# Shaping a minibinder against cobalamin adenosyltransferase

Our target was cobalamin adenosyltransferase from Burkholderiales.

Target sequence: MTNRLSTIVTKTGDTGTTGLADGQRLPKSHPRICAIGEVDELNSHIGLLISQLQHMNSNEIEQHLGLLSSIQHALFDLGSELAIPGYNALSESILTKIEQSIESMLEQLPPLKEFILPGGTQEASQSHICRSVSRRSERALVALNNEEPISDLSMQLVNRLSDYFFVLARELNRLAKRTDIFWQKSEQ

Starting binder: MEEILRKVEAFIKLYGDDLSLAFLGYRIASAILKQVIEEGDTPENIEYARELYNLAKETYESHFQ

The predicted pose of the binder on its target:
């Protein structure tokens, strides 16, 4: 009665294709596999940001840490949906929490009148890395969606995270009493 | 549910030799087993989910032998 499941899979996945059996597997360059990998990398960068922020003690930092943890869980859920078409794991509540956090942070930030360079404190700089990796993840999801549709919620999440990490970077500089660095034209 | 379980089985078997994808398969199989037990599903689906959980766990853990 146990014939349904095959033997334990060996470690042969380092060749750019995963465990070749009959040609049914997707190569690592396939949009689905790429999207899974991009979301995993984004989640790792968020983990580093969390680690950096844990040295700071304030109610505002604790609230940001709480949301960042929720985003990490949502990105695991997103990865599961990308791996198994039709599986529902994401909740819309994460988008609402992200949008509310953006709105709250913007209430404390001055309007931008000029372009800023990505940087500042170590934490703000890491948030800018998360921003750019969110944008790269979004491109991977678009590429997948062009071949096999994915949920609007999945697309909305990664799109919104780019905005979130931009605003968070500014917020982290503000909390550290550091100004954003403005882009300057080349001098003659 | 049964269609989802078949997709999970295929994922584990096709990608389980990659450590990161084996971990993803294990996470998914774990979550689904919890769901079918807590929400109640057919005995056949619960047994299938349990077999997939054991396969995914063994597949993932084989990377550390």
């Amino acid at each position: 009665m146990t014939n349904r499941l095959s033997t334990i899979v060996t470690k042969t996945g380092d060749t750019g294709t995963t465990g070749l059996a009959d040609g049914q597997r997707l190569p690592k360059s396939h949009p689905r596999i790429c999207a899974i990998g991009e979301v995993d990398e984004l989640n790792s960068h968020i983990g580093l940001l969390i680690s950096q922020l844990q040295h700071m003690n304030s109610n505002e930092i604790e609230q940001h840490l709480g949301l960042l943890s929720s985003i990490q869980h949502a990105l695991f859920d997103l990865g599961s949906e990308l791996a198994i078409p039709g599986y529902n794991a994401l909740s819309e509540s994460i988008l609402t929490k992200i949008e509310q956090s953006i709105e709250s942070m913007l209430e404390q930030l001055p309007p931008l009148k000029e372009f800023i360079l990505p940087g500042g404190t170590q934490e703000a700089s890491q948030s800018h890395i998360c921003r750019s990796v969110s944008r790269r993840s979004e491109r991977a999801l678009v590429a997948l969606n062009n071949e096999e549709p994915i949920s609007d919620l999945s697309m909305q999440l990664v799109n919104r995270l780019s905005d979130y990490f931009f605003v968070l970077a500014r917020e982290l500089n503000r909390l550290a009493k550091r100004t954003d660095i403005f882009w300057q034209k080349s001098e003659q | 549910m049964e269609e989802i379980l078949r997709k999970v089985e295929a994922f584990i078997k096709l990608y389980g030799d990659d450590l990161s994808l084996a971990f993803l398969g294990y996470r998914i199989a774990s979550a689904i087993l919890k769901q079918v037990i807590e929400e109640g599903d057919t005995p056949e689906n619960i047994e299938y989910a349990r077999e997939l959980y054991n396969l995914a766990k063994e597949t993932y853990e084989s990377h550390f032998q």

Every structure and outcome you will meet here was computed, and none was confirmed by experiment.

## The first helix and its neighbours

We began with I12F+K13G+A31E, and the predicted outcome against the starting design, our current lead, was a loss. The binder's Phe12 and Gly13 only grazed target Val9, and Glu31, like the alanine before it, only grazed target Tyr87. These contacts explained little, though glycine may have loosened the first helix.

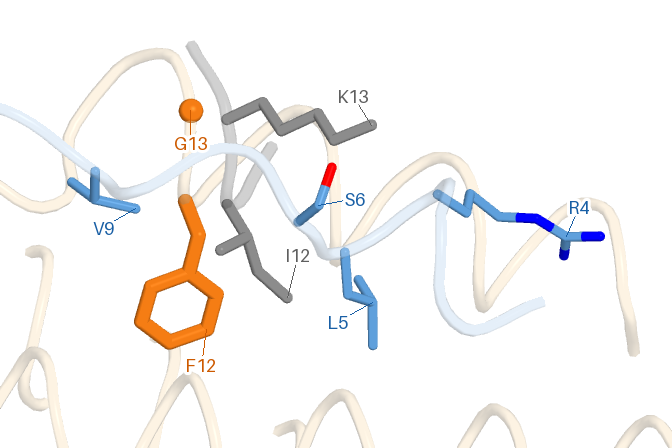
K13G and I12F lie near target Leu5 and Val9, with old side chains in gray, new ones in orange and target residues in blue. These views use one predicted model apiece and draw its polar contacts as dashes; the text goes by what most predictions agree on, which may be fewer bonds.

The D18S+L24F+I32P mutant was predicted to be a far weaker binder, and no reliable complex emerged. In the current lead, binder Asp18 paired with target Lys28, Leu24 lay against target Ile36 and Ala83, and Ile32 met target Tyr87. Removing the charge, enlarging the leucine or putting proline into the second helix could each have hurt.

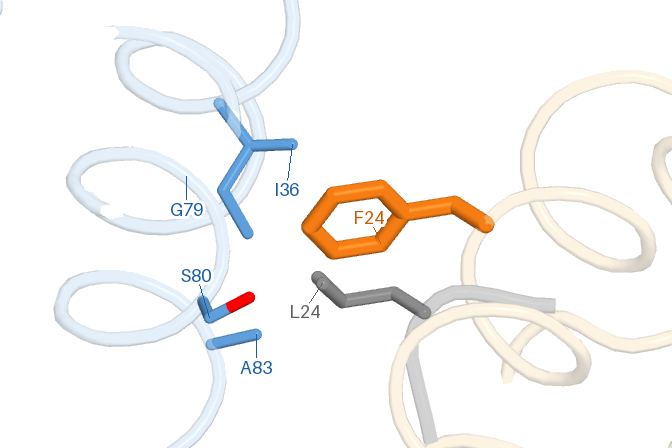
L24F is shown with target Ile36, Gly79, Ser80 and Ala83.

Following V8N+L14Q+F64P, predicted binding was reduced. The binder moved, and its polar Asn8 hardly reached target Ile84, where valine had made a hydrophobic contact. That seemed the likeliest cost, since binder Gln14 kept leucine's contacts with target Arg25 and position 64 stayed off the interface.

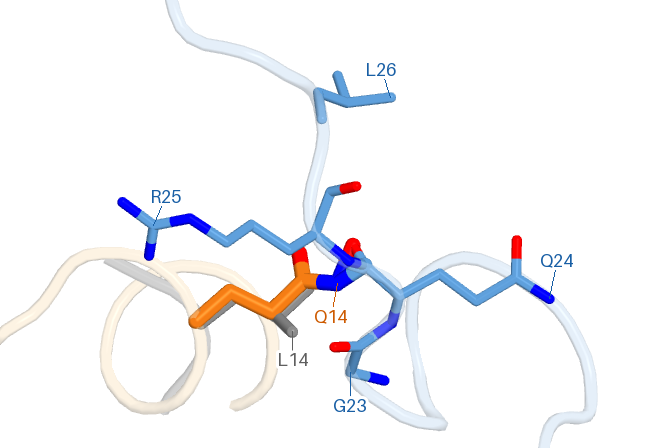
L14Q appears beside target Gln24, Arg25 and Leu26, with the old binder laid onto the new pose.

With K7Q+V8I+R27Y, modelled affinity decreased. Binder Lys7 had rested on target Ile84 and hydrogen-bonded to the backbone of Pro85, whereas glutamine only skimmed them. Binder Ile8 still met target Ile84. On the second helix, Tyr27 stayed against target Phe76 but traded arginine's bond to that residue's backbone for one to target Asp77. Losing the lysine may have outweighed the rest.

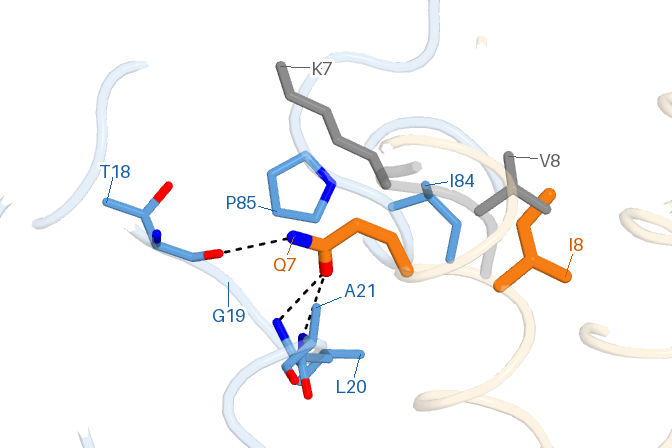
K7Q and V8I are shown with target Leu20, Ala21, Ile84 and Pro85.

For I4K+L52A+L55K, the predicted outcome was a large loss. Binder Ile4 had nestled among target Ile84, Gly86 and Tyr87, and lysine kept only the tyrosine. On the third helix, Ala52 and Lys55 both let go of target Leu5, and the binder repositioned. Giving up hydrophobic contact on two helices at once was probably costly.

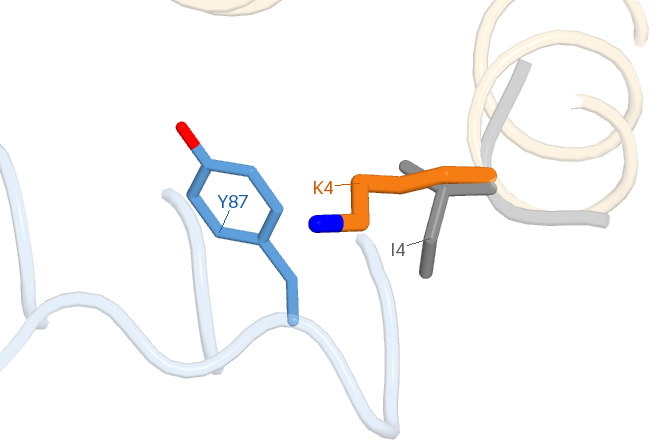
I4K appears beside target Tyr87, with the old binder laid onto the new pose.

The K7Y+E9P+E58T mutant came out as a weaker binder in the prediction. In an altered pose, binder Tyr7 spread across target Leu20, Ala21 and Ile84 but lacked the bond to Pro85. Binder Pro9 met target Leu5 and Ile8, while position 58 touched nothing steadily. The added contacts may not have paid for a missing bond and a proline within a helix.

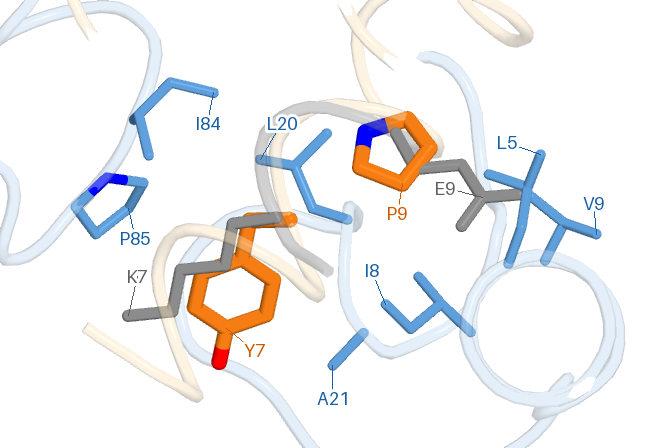
K7Y and E9P are shown with target Leu5, Ile8, Leu20, Ala21, Ile84 and Pro85, with the old binder laid onto the new pose.

## Around the binder's first loop

Following F11V+G16S+H63P, computed binding was reduced. Binder Phe11 had covered target Ala83 and Ile84, but the smaller valine met Leu20 instead. As the binder moved, its Tyr15 left target Leu26 and Ile33 and bonded to the backbone of Leu20. Neither of the other changed positions made steady contact, so suspicion fell on the missing ring.

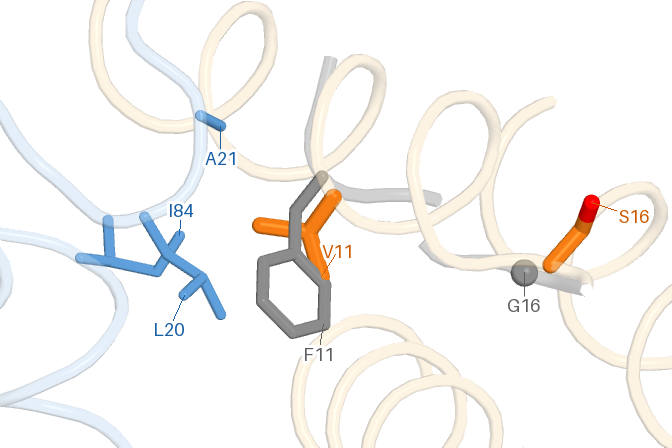
F11V and G16S appear with target Leu20, Ala21 and Ile84, with the old binder laid onto the new pose.

Predicted affinity fell sharply with F11A+D17E+E51Y. Binder Ala11 scarcely reached target Ile84, Glu17 lacked aspartate's salt bridge to target Arg25, and Tyr51 lost touch with target Leu5. In the rearranged complex, binder Leu14 also lost its backbone bond to that arginine, and Tyr15 came away from it. Any of these losses could have mattered.

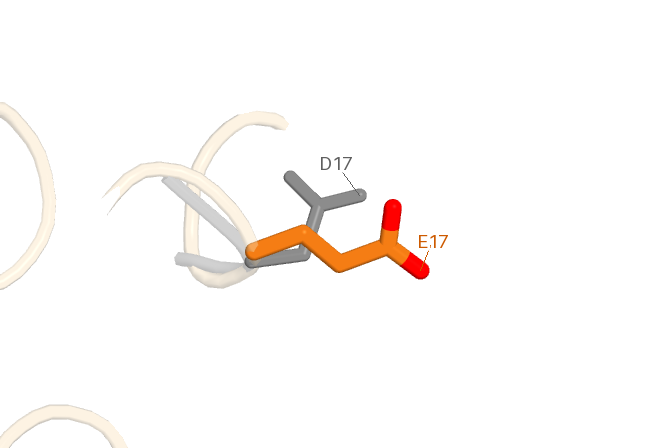
D17E is shown with the old binder laid onto the new pose and no target residue close enough to draw.

For G16S+D17E+F64L, the predicted outcome was a wash, and we kept the current lead. Binder positions 16 and 64 stayed clear of the target, yet the same links from positions 14, 15 and 17 to target Arg25 disappeared. Those links therefore looked dispensable, which pointed to F11A or E51Y as the trouble in the previous mutant.

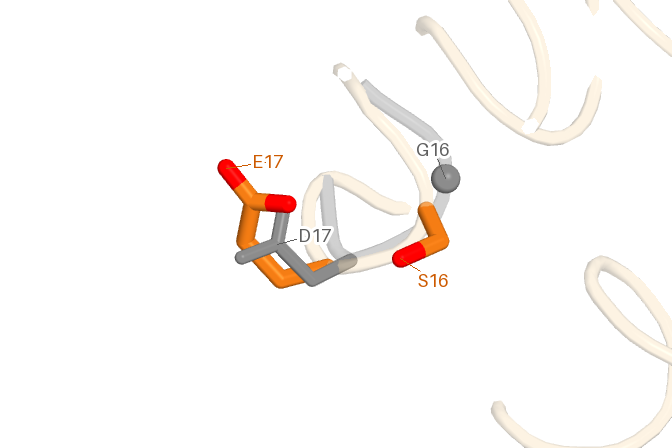
D17E and G16S are shown with the old binder laid onto the new pose and no target residue near enough to draw.

The D17L+L24R+I32E mutant was modelled as a much weaker binder, with no trustworthy placement on the target. Losing the binder's Asp17 salt bridge had just been tolerated. More plausibly, the damage came from putting charges where binder Leu24 had met target Ile36 and Ala83, and Ile32 had met target Tyr87.

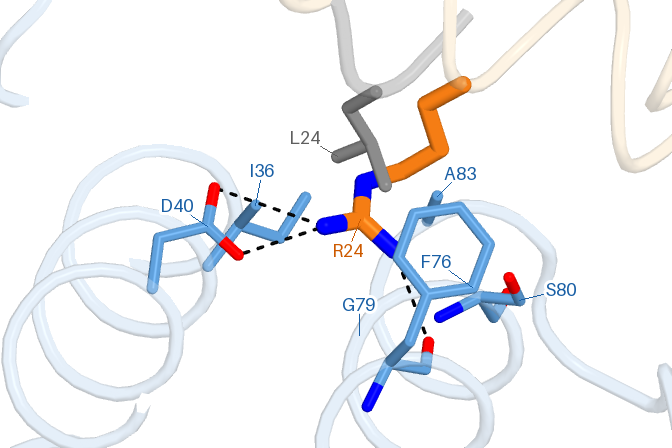
L24R is shown with target Ile36, Asp40, Phe76 and Ala83.

Following L14G+Y15H+A31G, predicted binding was reduced. Binder Leu14 and Tyr15 had leaned on target Arg25, with the tyrosine also reaching Leu26 and Ile33. In a different pose, their replacements hydrogen-bonded along the target's Thr18 to Leu20 stretch, while binder Gly31 made no steady contact. The new bonds apparently did not offset smaller side chains and more flexible helices.

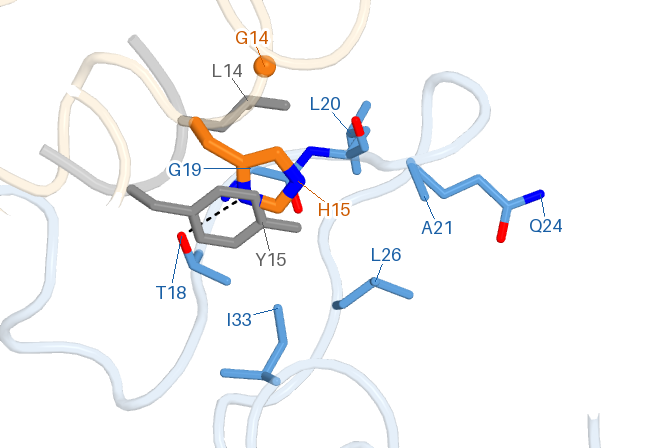
Y15H and L14G appear with target Thr18, Gly19, Leu20, Leu26 and Ile33.

Modelled affinity dropped steeply with F11L+I12W+K13Y. Binder Leu11 met target Leu20 and Ile84 but not Ala83, and the new aromatics at 12 and 13 found no steady partner. Again the binder moved and its Tyr15 left target Leu26 and Ile33, suggesting that Phe11 helped seat this end of the helix.

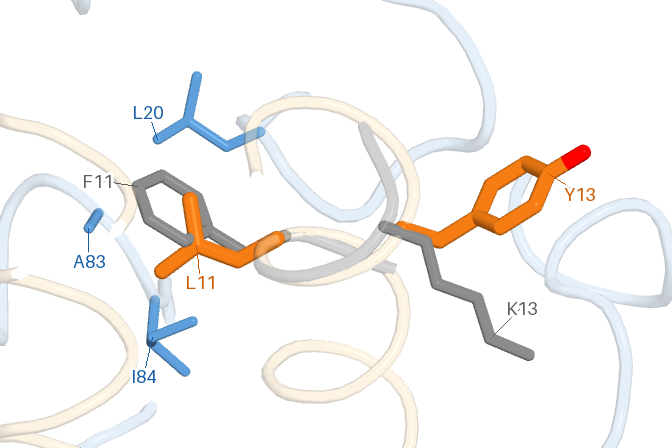
F11L and K13Y are shown with target Leu20, Ala83 and Ile84, with the old binder laid onto the new pose.

## Along the second helix

For L14W+L24F+L52M, the predicted outcome was a large loss. Binder Trp14 kept the contacts with target Arg25, and Met52 lost a faint one with target Leu5. Binder Phe24 added target Phe76 and Gly79 to leucine's partners, but the binder shifted and its Arg27 lost the bond to the Phe76 backbone. Both mutants carrying L24F fared very poorly, so the ring may have been too bulky.

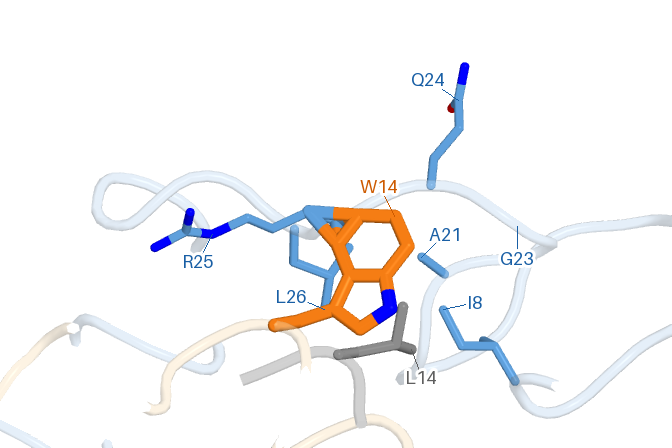
L14W is shown with target Gln24, Arg25 and Leu26.

The R27Y+A31K+Q35E mutant was predicted to be a stronger binder, and it became the current lead. Binder Tyr27 again lay against target Phe76 and hydrogen-bonded to Asp77. Positions 31 and 35 had only grazed target Tyr87. Now, in an adjusted pose, binder Lys31 formed a salt bridge with target Asp77 and touched Ala89, while Glu35 lay along target Tyr87 and hydrogen-bonded to it. Remember that R27Y had appeared in a weaker mutant, so its company evidently mattered.

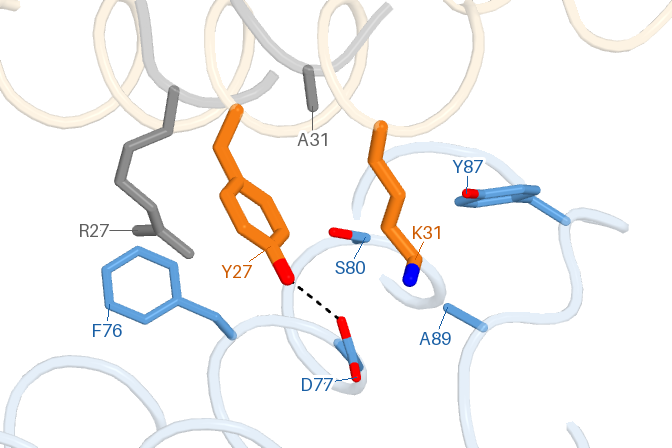
R27Y and A31K are shown with target Phe76, Asp77, Tyr87 and Ala89.

Following F23R+I28T+N54F, predicted binding was enhanced over that lead, and these changes were carried forward too. Binder Phe23 had rested against target Phe76, whereas arginine formed a salt bridge with target Asp40. Binder Thr28 gave up isoleucine's contact with target Ile84, but hydrogen-bonded to Ser80 and touched Tyr87 as the binder resettled. Position 54 stayed off the interface. Matching polar partners plausibly helped, though no change was tested alone.

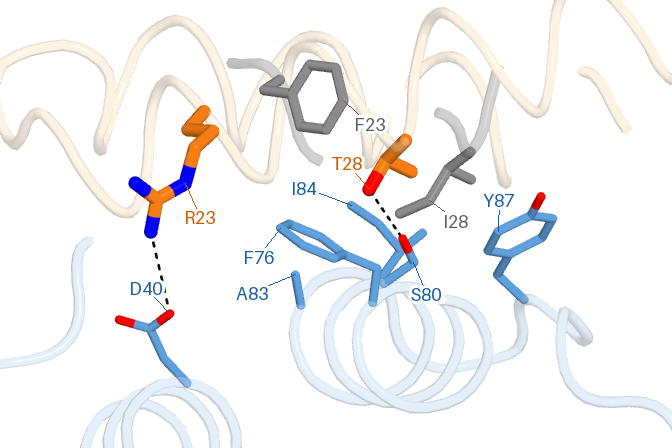
I28T and F23R appear with target Asp40, Phe76, Ser80, Ile84 and Tyr87.

With E9K+L24P+I32V, computed affinity decreased relative to the current lead. Binder Leu24 had spanned target Ile36, Gly79 and Ala83, and proline retained only Ile36. Binder Val32 kept target Tyr87, while Lys9 lost a marginal contact with target Leu5. The binder moved and its Tyr27 lost the bond to target Asp77, perhaps because proline distorted the helix.

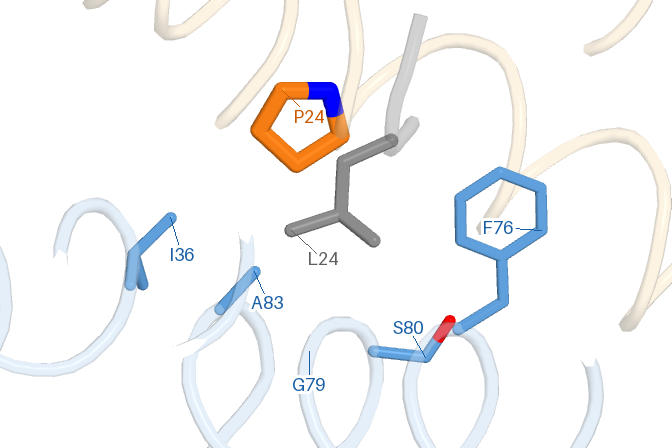
L24P is shown with target Ile36, Gly79 and Ala83.

For L21V+K31R+L52F, the predicted outcome was a large loss, with no dependable complex to inspect. In the current lead, binder Leu21 brushed target Ile36, Lys31 paired with target Asp77, and Leu52 met target Leu5. Arginine preserved the charge, so shape may have mattered, but we could not tell at which position.

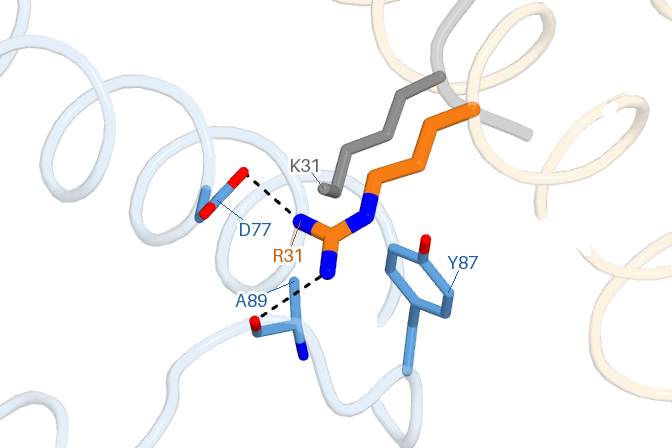
K31R is shown with target Asp77, Tyr87 and Ala89.

The L14N+T28I+K31A mutant was predicted to be a far weaker binder than the current lead. Binder Asn14 held on to target Arg25 but not Gln24. Restoring Ile28 regained target Ile84 at the expense of the Ser80 hydrogen bond, and restoring Ala31 removed the salt bridge to target Asp77. The binder shifted, and the result supported the value of those polar links without separating them.

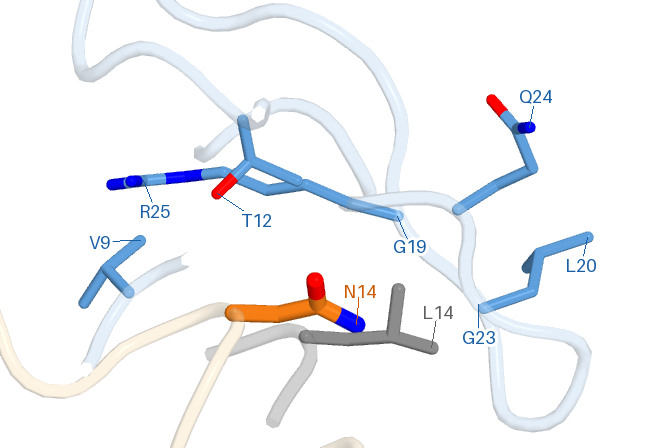
L14N is shown with target Gly23, Gln24 and Arg25.

## The interface as a whole

Our best design carried F23R+R27Y+I28T+A31K+Q35E+N54F. It was predicted to bind far better than the start, with a confidently modelled interface.

Final binder: MEEILRKVEAFIKLYGDDLSLARLGYYTASKILKEVIEEGDTPENIEYARELYFLAKETYESHFQ

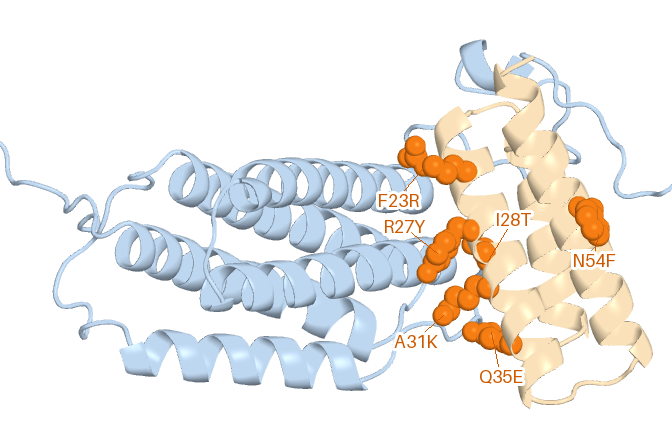
The whole final complex shows the target in pale blue, the binder in pale orange and side chains differing from the start as orange spheres.

So what did this target want? Bear in mind that changes always came in groups, so each preference is an inference. On the binder's first helix, the predictions favored hydrophobic Ile4, Val8 and Phe11 around target Ile84, Lys7 bonding to the target's Pro85 backbone, and Tyr15 reaching target Ile33. On the third, they favored keeping Leu52 and Leu55 against target Leu5. The loop's salt bridge to target Arg25 seemed optional.

Along the second helix, they favored aliphatic Leu24 and Ile32, facing target Ile36 and Tyr87 respectively, amid well-matched polar groups. Binder Arg23 and Lys31 supplied positive charge to target Asp40 and Asp77, while binder Tyr27, Thr28 and Glu35 hydrogen-bonded to target Asp77, Ser80 and Tyr87.

The predictions argued against shrinking the binder's Phe11, enlarging Leu24, putting charge at its hydrophobic contacts, and introducing proline or glycine into its helices.